# Substitutions along the interface of a holin minibinder

The target is a holin from Oscillatoriales, or possibly one domain of it: MAIDPISWTIIAVTILGAVSPYWNEIKDWANRAVAQILDTINQAVEVVSDVAIYLLKEKNRYYKQAETYIMNINNKEYRFEIVKESIELSDIPEEFRQQLEERAKIKLIAKT

The starting design is a 68-residue minibinder: ETVYEDDLYFTKGFNFDLRVKKDGENYYVDFFDYRKRKYYRADVEYVEFDEDGNLLHLRTDNLKEYHN

Predicted starting complex, target first:
């Protein structure tokens, strides 16, 4: 696989208007993914970053990805966690499909 | 003392490059943080790839700045 280094620039895409229901769905999925990570970690831990949510294309497959940093409260050691789940292109709002083809990976952000 | 092979998986985060590597039977992760311009390394507690070799799950431990 040869990916042009220029095409690896990741952009943030703000969730607006008509795609707000998608944000609720993917945010709920990301929260469940992090909860499963925390349940697997049998230690006192703190989530120390916002959960980052991406859409990405790898080797002709599409994925949603959640990632975060977690700190062990007792020894201050950090963990980096990634969970990805394959999705169909038809599940991705059309607004993001061109950006995903151009960039391979986009970060989803919400307006506050 | 340890012979490292080619990257098993490479991806880019918003501010980092992430590489999953193998040392014998154990996996580890190298990060390059673009903003800090520093390398970090973590142990892999659990990793899962799909049938095409794409990463599905990564759980790390002991993330620390790395100097080679």
């Amino acid at each position: 696989m040869a990916i042009d280094p220029i095409s690896w620039t990741i952009i943030a895409v703000t969730i607006l208007g008509a795609v707000s229901p998608y944000w609720n769905e993917i945010k709920d999925w990301a929260n469940r993914a992090v909860a499963q990570i925390l349940d697997t970690i049998n230690q006192a831990v703190e989530v120390v970053s916002d959960v980052a949510i991406y859409l990405l294309k790898e080797k002709n497959r599409y994925y949603k990805q959640a990632e975060t940093y977690i700190m062990n409260i007792n020894n201050k050691e950090y963990r980096f966690e990634i969970v990805k789940e394959s999705i169909e292109l038809s599940d991705i709002p059309e607004e993001f499909r061109q950006q995903l083809e151009e960039r391979a990976k986009i970060k989803l952000i919400a307006k506050t | 003392e340890t012979v490292y092979e080619d990257d098993l998986y490479f991806t880019k985060g918003f501010n980092f490059d992430l590489r999953v590597k193998k040392d014998g039977e154990n996996y580890y992760v190298d990060f390059f943080d673009y903003r800090k311009r520093k390398y970090y390394r973590a142990d892999v507690e659990y990793v899962e790839f799909d049938e095409d070799g794409n990463l599905l799950h990564l759980r790390t431990d002991n993330l620390k700045e790395y100097h080679n």

The site centers on a target strand running through Tyr78, Phe80, Ile82 and Lys84, whose backbone pairs with binder Leu63, Thr60, Leu58 and Leu56, respectively. Binder Phe16 and Leu18 rest against target Phe80. Just before the paired segment, an acidic binder loop spanning Asp50 to Asn54 meets target Arg61 and Tyr63.

All structures here are predicted, and every outcome comes from a computed interface score with no experiment to confirm it. Each variant is compared with the parent sequence, the best design up to that point.

## The acidic loop and its surroundings

F14I/F31H/D52E is inferior by the score. In the parent, binder Phe14 lies against target Lys107, binder Phe31 grazes target Tyr69, and binder Asp52 forms a salt bridge with target Arg61. Glutamate keeps that charge but lengthens its reach, while the other substitutions alter shape and polarity. The variant cannot be placed reliably on the target, so the cause stays open.

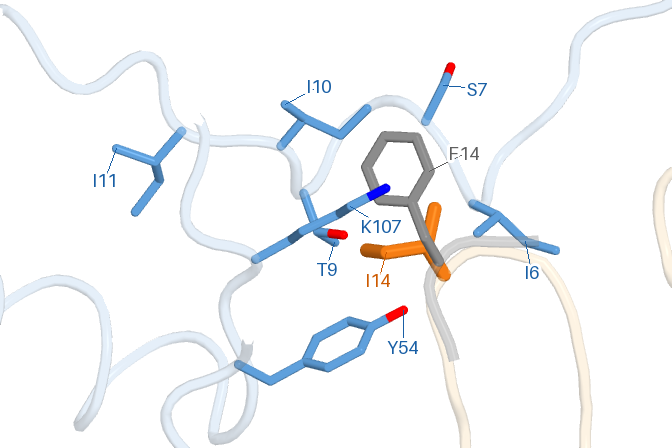
F14I near target Ile10, Tyr54 and Lys107, with the old side chain in gray, the new one in orange and target residues in blue. Throughout, dashed lines are the polar contacts of just the one model drawn; a bond that most other predictions lack is treated as absent in the text.

T11Y/N54Y/L63W is predicted to weaken binding. Binder Asn54 normally hydrogen-bonds to target Tyr63 and the backbone of target Glu58, and binder Leu63 fits against target Tyr69 and Tyr78. Binder Thr11 makes only glancing contact. Large rings may crowd these sites, though no dependable complex emerges to show it.

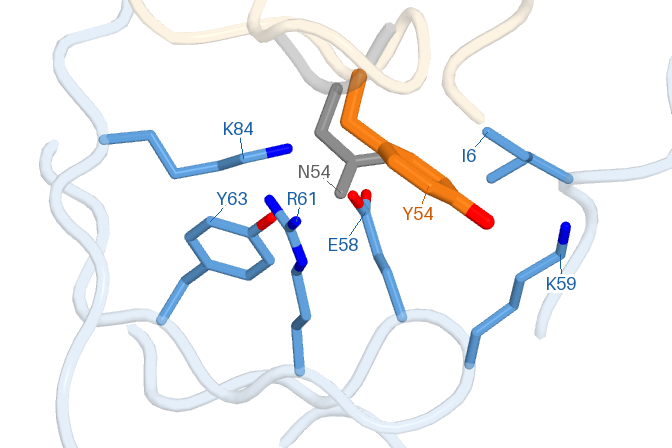
N54Y beside target Glu58, Lys59, Arg61 and Tyr63.

For F10I/E45F/D50L, the predicted effect is negative. Hydrophobic side chains can reproduce neither the salt bridge from binder Glu45 to target Arg79 nor the hydrogen bond from binder Asp50 to target Tyr63. Binder Phe10 has no consistent partner on the target.

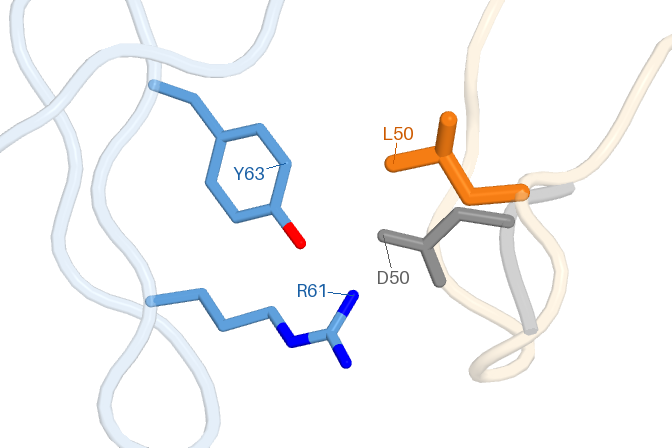
D50L with target Arg61 and Tyr63.

L18F/F31Y/L63H also comes out inferior by the score. The parent's Leu18 touches target Phe80, while its Leu63 and, faintly, Phe31 meet target Tyr69. Extra bulk or polarity may suit this aromatic patch poorly, but the variant's position is too uncertain to tell.

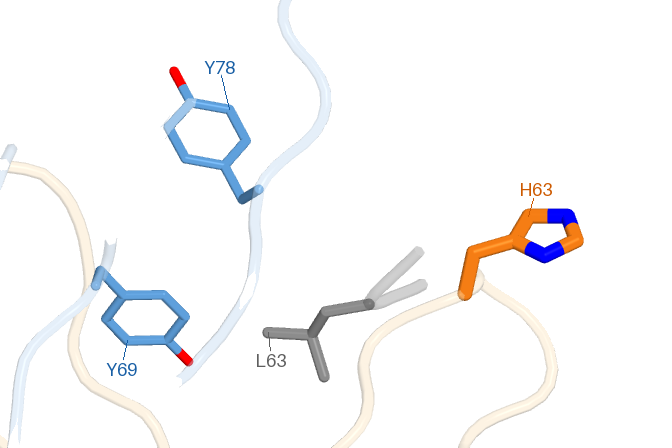
L63H next to target Tyr69 and Tyr78.

D50E on its own is predicted to weaken binding. The charge is unchanged, but the carboxylate that hydrogen-bonds to target Tyr63 now sits one methylene farther from the backbone, and the binder no longer docks convincingly. Negative charge alone appears insufficient here, and the loop probably depends on aspartate's short reach.

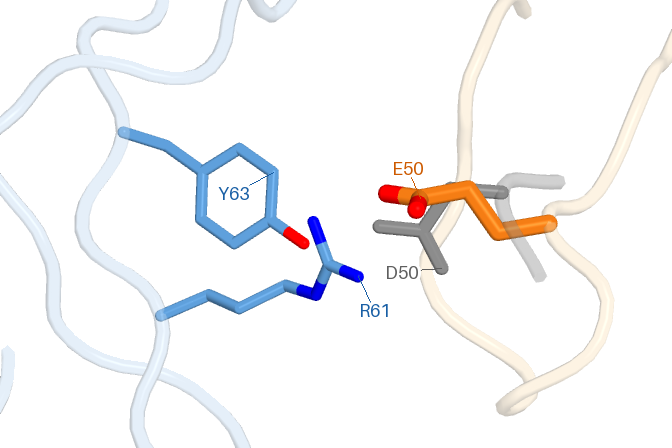
D50E laid onto the parent's pose, with target Arg61 and Tyr63.

The pair F10M/D50L has a negative predicted effect. Leucine cannot accept a hydrogen bond from target Tyr63 as binder Asp50 can. Since binder Phe10 lacks a steady target contact, any contribution from methionine is not explained by the interface.

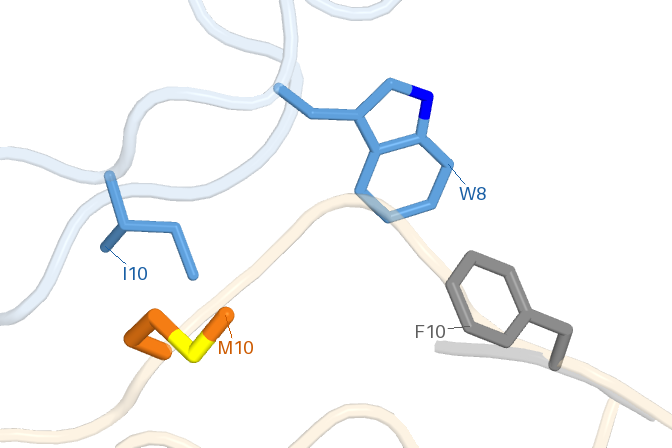
F10M superimposed on the parent's pose, near target Trp8 and Ile10.

K12Y/F14I/D50F is inferior to the parent by the score. It removes both the binder ring lying against target Lys107 and the carboxylate facing target Tyr63, while binder Lys12 has no regular contact to lose. Either removal could matter, and this combination cannot separate them.

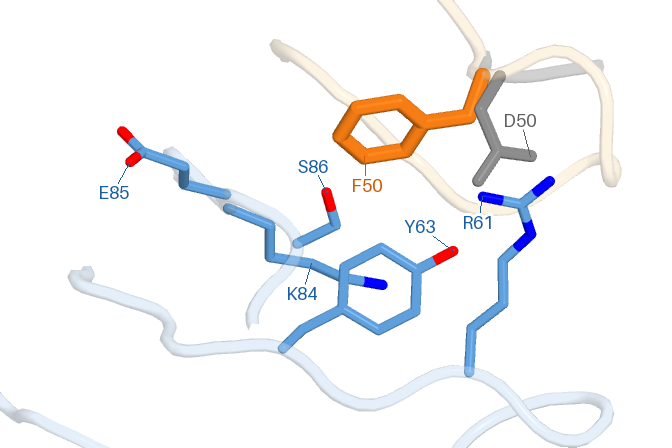
D50F overlaid on the parent's pose, among target Arg61, Tyr63 and Lys84.

## The paired strand and its flanking loops

With F16L/L58S, binding is predicted to weaken. Binder Phe16 covers target Phe80, and binder Leu58 both pairs with the backbone of target Ile82 and leans on its side chain. Serine could in principle keep the backbone bonds, but each substitution offers less nonpolar surface, a plausible cost on this hydrophobic face.

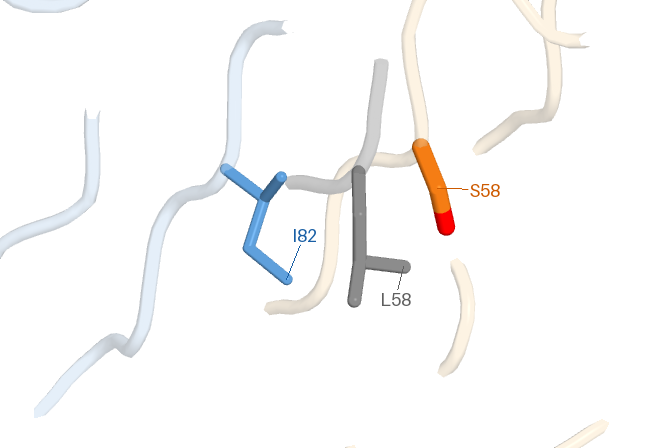
L58S placed on the parent's pose, opposite target Ile82.

D50A/L58D/D61F carries a negative predicted effect. Phenylalanine removes the binder charge that sits close to the like-charged target Glu77. However, alanine cannot bond to target Tyr63, and aspartate would put a charge beside hydrophobic target Ile82. Those costs may hide any relief at position 61.

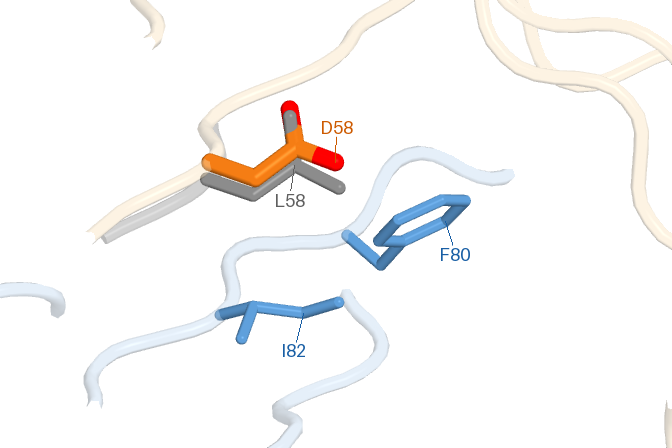
L58D alongside target Phe80 and Ile82.

By the score, Y9R/N54Y/R59D is inferior. Binder Tyr9 hydrogen-bonds to target Glu58 and Lys84, and binder Asn54 to target Tyr63, so these substitutions disturb a polar cluster. Aspartate in place of binder Arg59 could also repel target Glu81. No trustworthy arrangement of the variant is available to decide among these explanations.

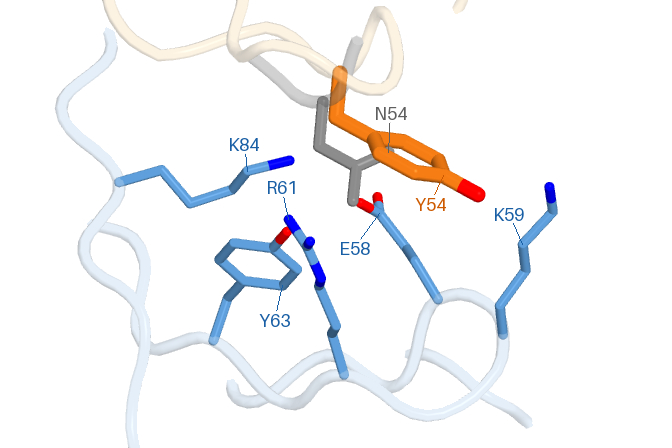
N54Y surrounded by target Glu58, Lys59, Arg61, Tyr63 and Lys84.

L56H/L58Y is expected to weaken binding. These binder leucines lie on the same face of their strand, against target Tyr63 and Ile82, respectively. Two rigid rings may be hard to accommodate while the backbones stay paired, although neither can be blamed individually.

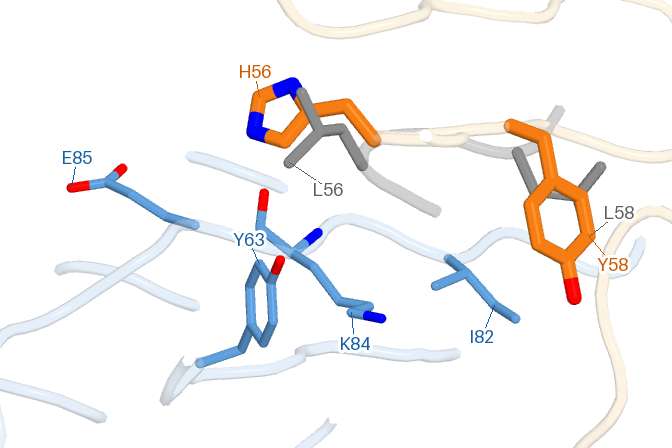
L56H/L58Y laid onto the parent's pose, with target Tyr63, Ile82 and Lys84.

Taken alone, D50L has a negative predicted effect. Leucine branches much like aspartate but has no side-chain oxygen to offer target Tyr63. Together with D50E, this suggests that binder position 50 needs both polarity and the right length. The starting design remains the parent.

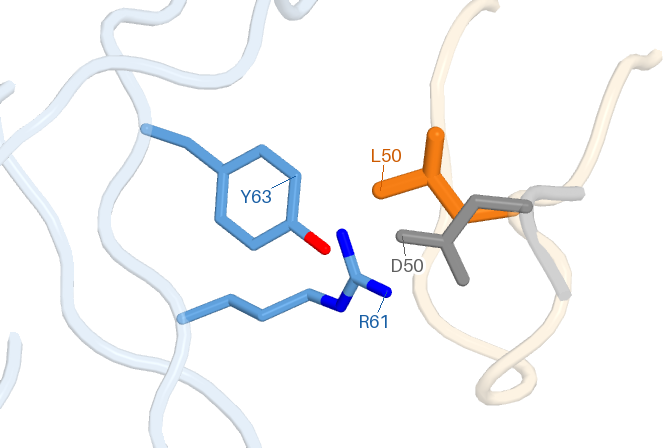
D50L superimposed on the parent's pose, beside target Arg61 and Tyr63.

E1G/D61L is superior by the score and becomes the parent sequence. Binder Asp61 sits near target Glu77, whereas the neutral leucine only brushes target Tyr78 and Arg79. Position 1 has no stable contact before or after, so relief of charge repulsion is the likeliest explanation, though D61L is not tested alone. Farther along the interface, binder Asn54 shifts its packing from target Lys59 to Glu58, and binder Asp52 stops packing against target Arg61.

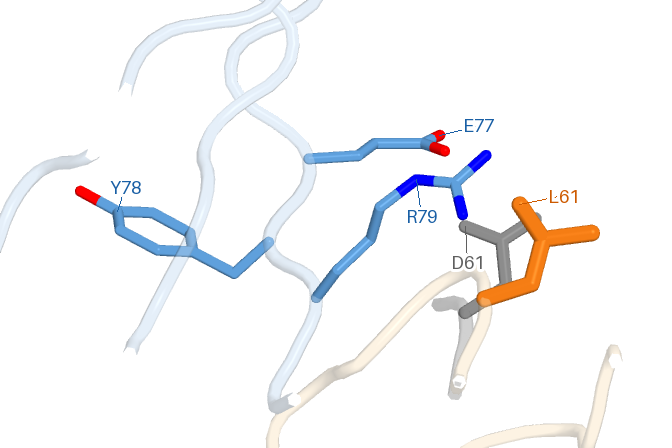
D61L near target Glu77, Tyr78 and Arg79.

On this parent, N54D/T60V is predicted to weaken binding. The side chains of binder Asn54 and Thr60 hydrogen-bond to the target backbone at Glu58 and Phe80, respectively. Both replacements roughly preserve shape while removing a hydrogen-bond donor, which may be why no well-defined complex results.

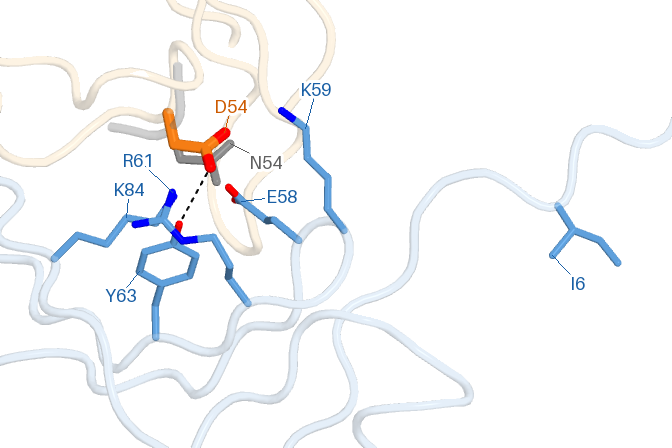
N54D with target Glu58, Lys59, Arg61 and Tyr63.

## Around target Phe80 and Glu81

The predicted effect of G13A/F31L/L56K is positive, and all three substitutions are carried forward. Binder Ala13, like the glycine, only skims the target. Binder Leu31 keeps the phenylalanine's contact with target Phe80 but not with Tyr69. Binder Lys56 gives up packing against target Tyr63 yet remains paired with the backbone of target Lys84, suggesting that leucine is dispensable there.

Elsewhere, binder Thr11 gains a hydrogen bond to target Glu58, and binder His57 bonds to and rests against target Glu81. Meanwhile, binder Phe14, Phe16 and Glu45 lose their contacts with target Lys107, Phe80 and Arg79, respectively. With so much rearranged, no single substitution earns the credit.

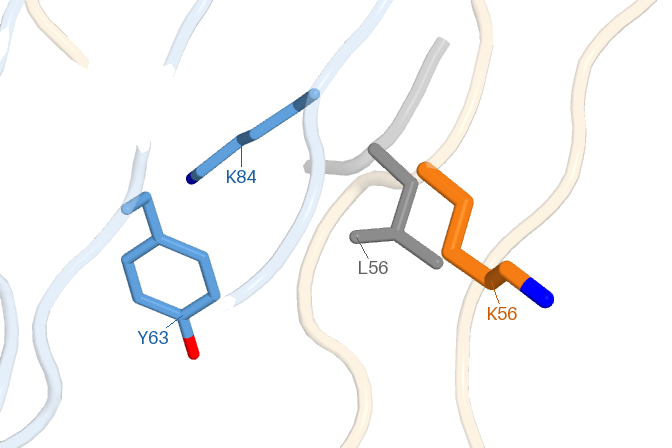
L56K next to target Tyr63 and Lys84.

T60V by itself is far inferior by the score. Binder Thr60 pairs with target Phe80 through its backbone, packs against it, and uses its hydroxyl to bond to that residue's backbone. Valine is nearly the same shape and is comfortable in strands, but has a methyl in place of the hydroxyl. The binder loses any reliable placement, which points to this side-chain hydrogen bond as an anchor.

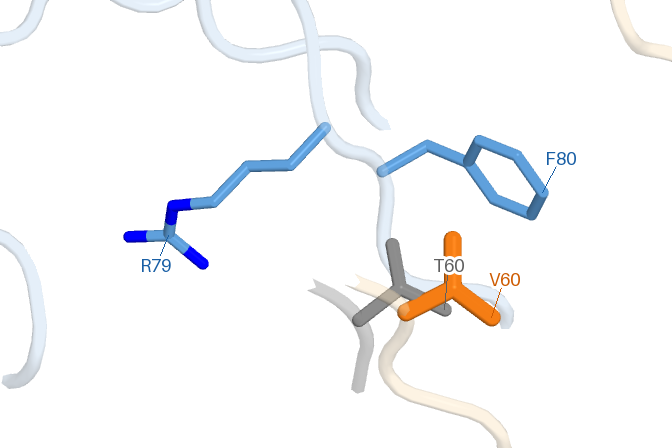
T60V opposite target Arg79 and Phe80.

T11G/F16Y is predicted to weaken binding sharply. Glycine removes the hydroxyl by which binder Thr11 reaches target Glu58, and it tends to destabilize strands. Tyrosine adds a polar group to binder Phe16, which in this parent lies against target Tyr69. Either change could account for the drop.

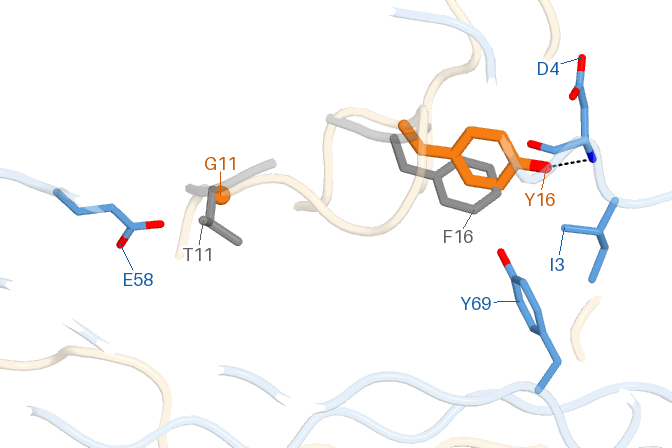
F16Y and T11G with target Ile3, Asp4, Glu58 and Tyr69.

## Around target Glu77 and Arg79

N62P is predicted to strengthen binding and joins the parent sequence. Binder Asn62 makes only light contact with target Glu77 and Tyr78, whereas proline settles against Glu77. Its ring also restricts the backbone, which may hold this loop in a shape suited to the target. Binder Thr11 switches its hydrogen bond from target Glu58 to Lys105, and binder His57 loses its packing with target Val83.

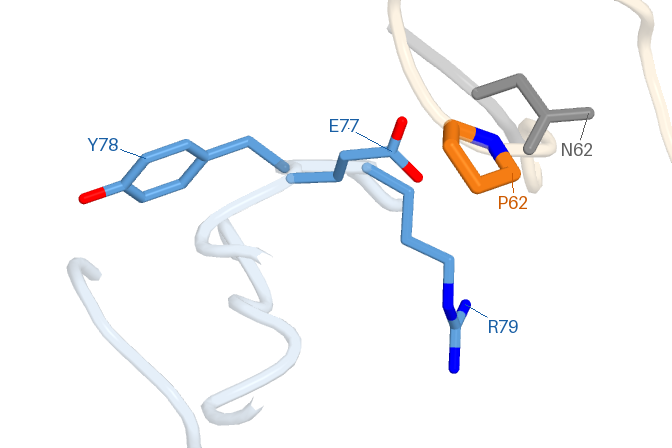
N62P beside target Glu77, Tyr78 and Arg79.

L31M/R59L/K64R proves superior by the score and is kept. Binder Arg59 forms a salt bridge with target Glu81 but also lies near the positive target Arg79. Leucine sheds both charge interactions, still touches Glu81, and reaches Ile41 on a target helix. Binder Glu45 regains its salt bridge with target Arg79, and the backbone of binder Thr60 gains a hydrogen bond to that arginine, while binder Leu63 loses contact with target Phe80.

Binder Met31 preserves packing against target Phe80, and binder Arg64 preserves the salt bridge to target Glu77. The most visible change is thus at position 59, although the gain belongs to the three substitutions together.

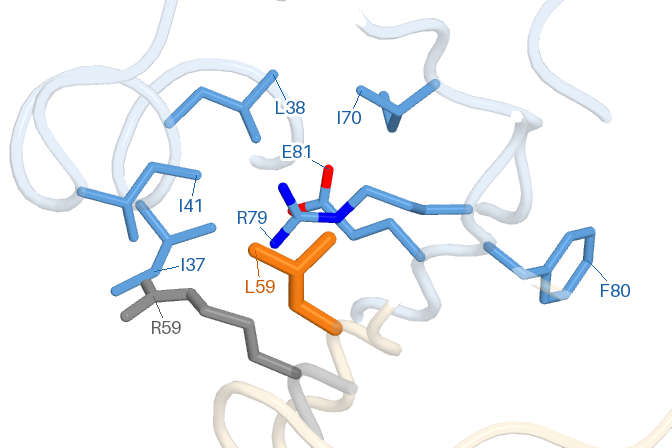
R59L among target Ile37, Ile41, Arg79 and Glu81.

## The whole interface

The best design combines E1G/G13A/F31M/L56K/R59L/D61L/N62P/K64R and is far superior to the starting design by the score.

Its sequence is: GTVYEDDLYFTKAFNFDLRVKKDGENYYVDMFDYRKRKYYRADVEYVEFDEDGNLKHLLTLPLREYHN

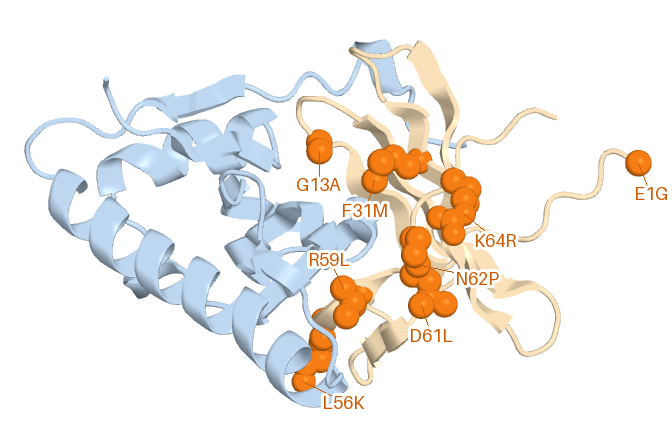
The final complex, with the target in pale blue, the binder in pale orange and side chains that differ from the start as orange spheres.

The predictions favor a binder whose positions 56, 58, 60 and 63 pair with the target backbone from Lys84 back to Tyr78. Threonine at 60 is the clearest side-chain requirement, probably for its hydroxyl. Around the paired strands, the favored surface is nonpolar: binder Phe16, Leu18 and Met31 against target Phe80, binder Leu58 against target Ile82, and binder Leu63 against target Tyr69 and Tyr78. Support for these hydrophobic choices comes from modelled contacts and combined substitutions, so it is less direct.

In the acidic loop, the predictions prefer aspartate at binder position 50, even though it has no steady target contact in the final model. There, binder Asp52 and Asn54 engage target Arg61 and Tyr63. Toward the other end, they favor proline at binder position 62 and, as parts of combined changes, neutral leucines at 59 and 61, with binder Glu45 and Arg64 complementing target Arg79 and Glu77.

By the same predictions, a design should avoid losing the hydroxyl at 60, or placing a longer acid or a hydrophobic residue at 50. More tentatively, it should avoid replacing Asn54, putting polar side chains at 58, and setting like charges beside target Glu77 and Arg79.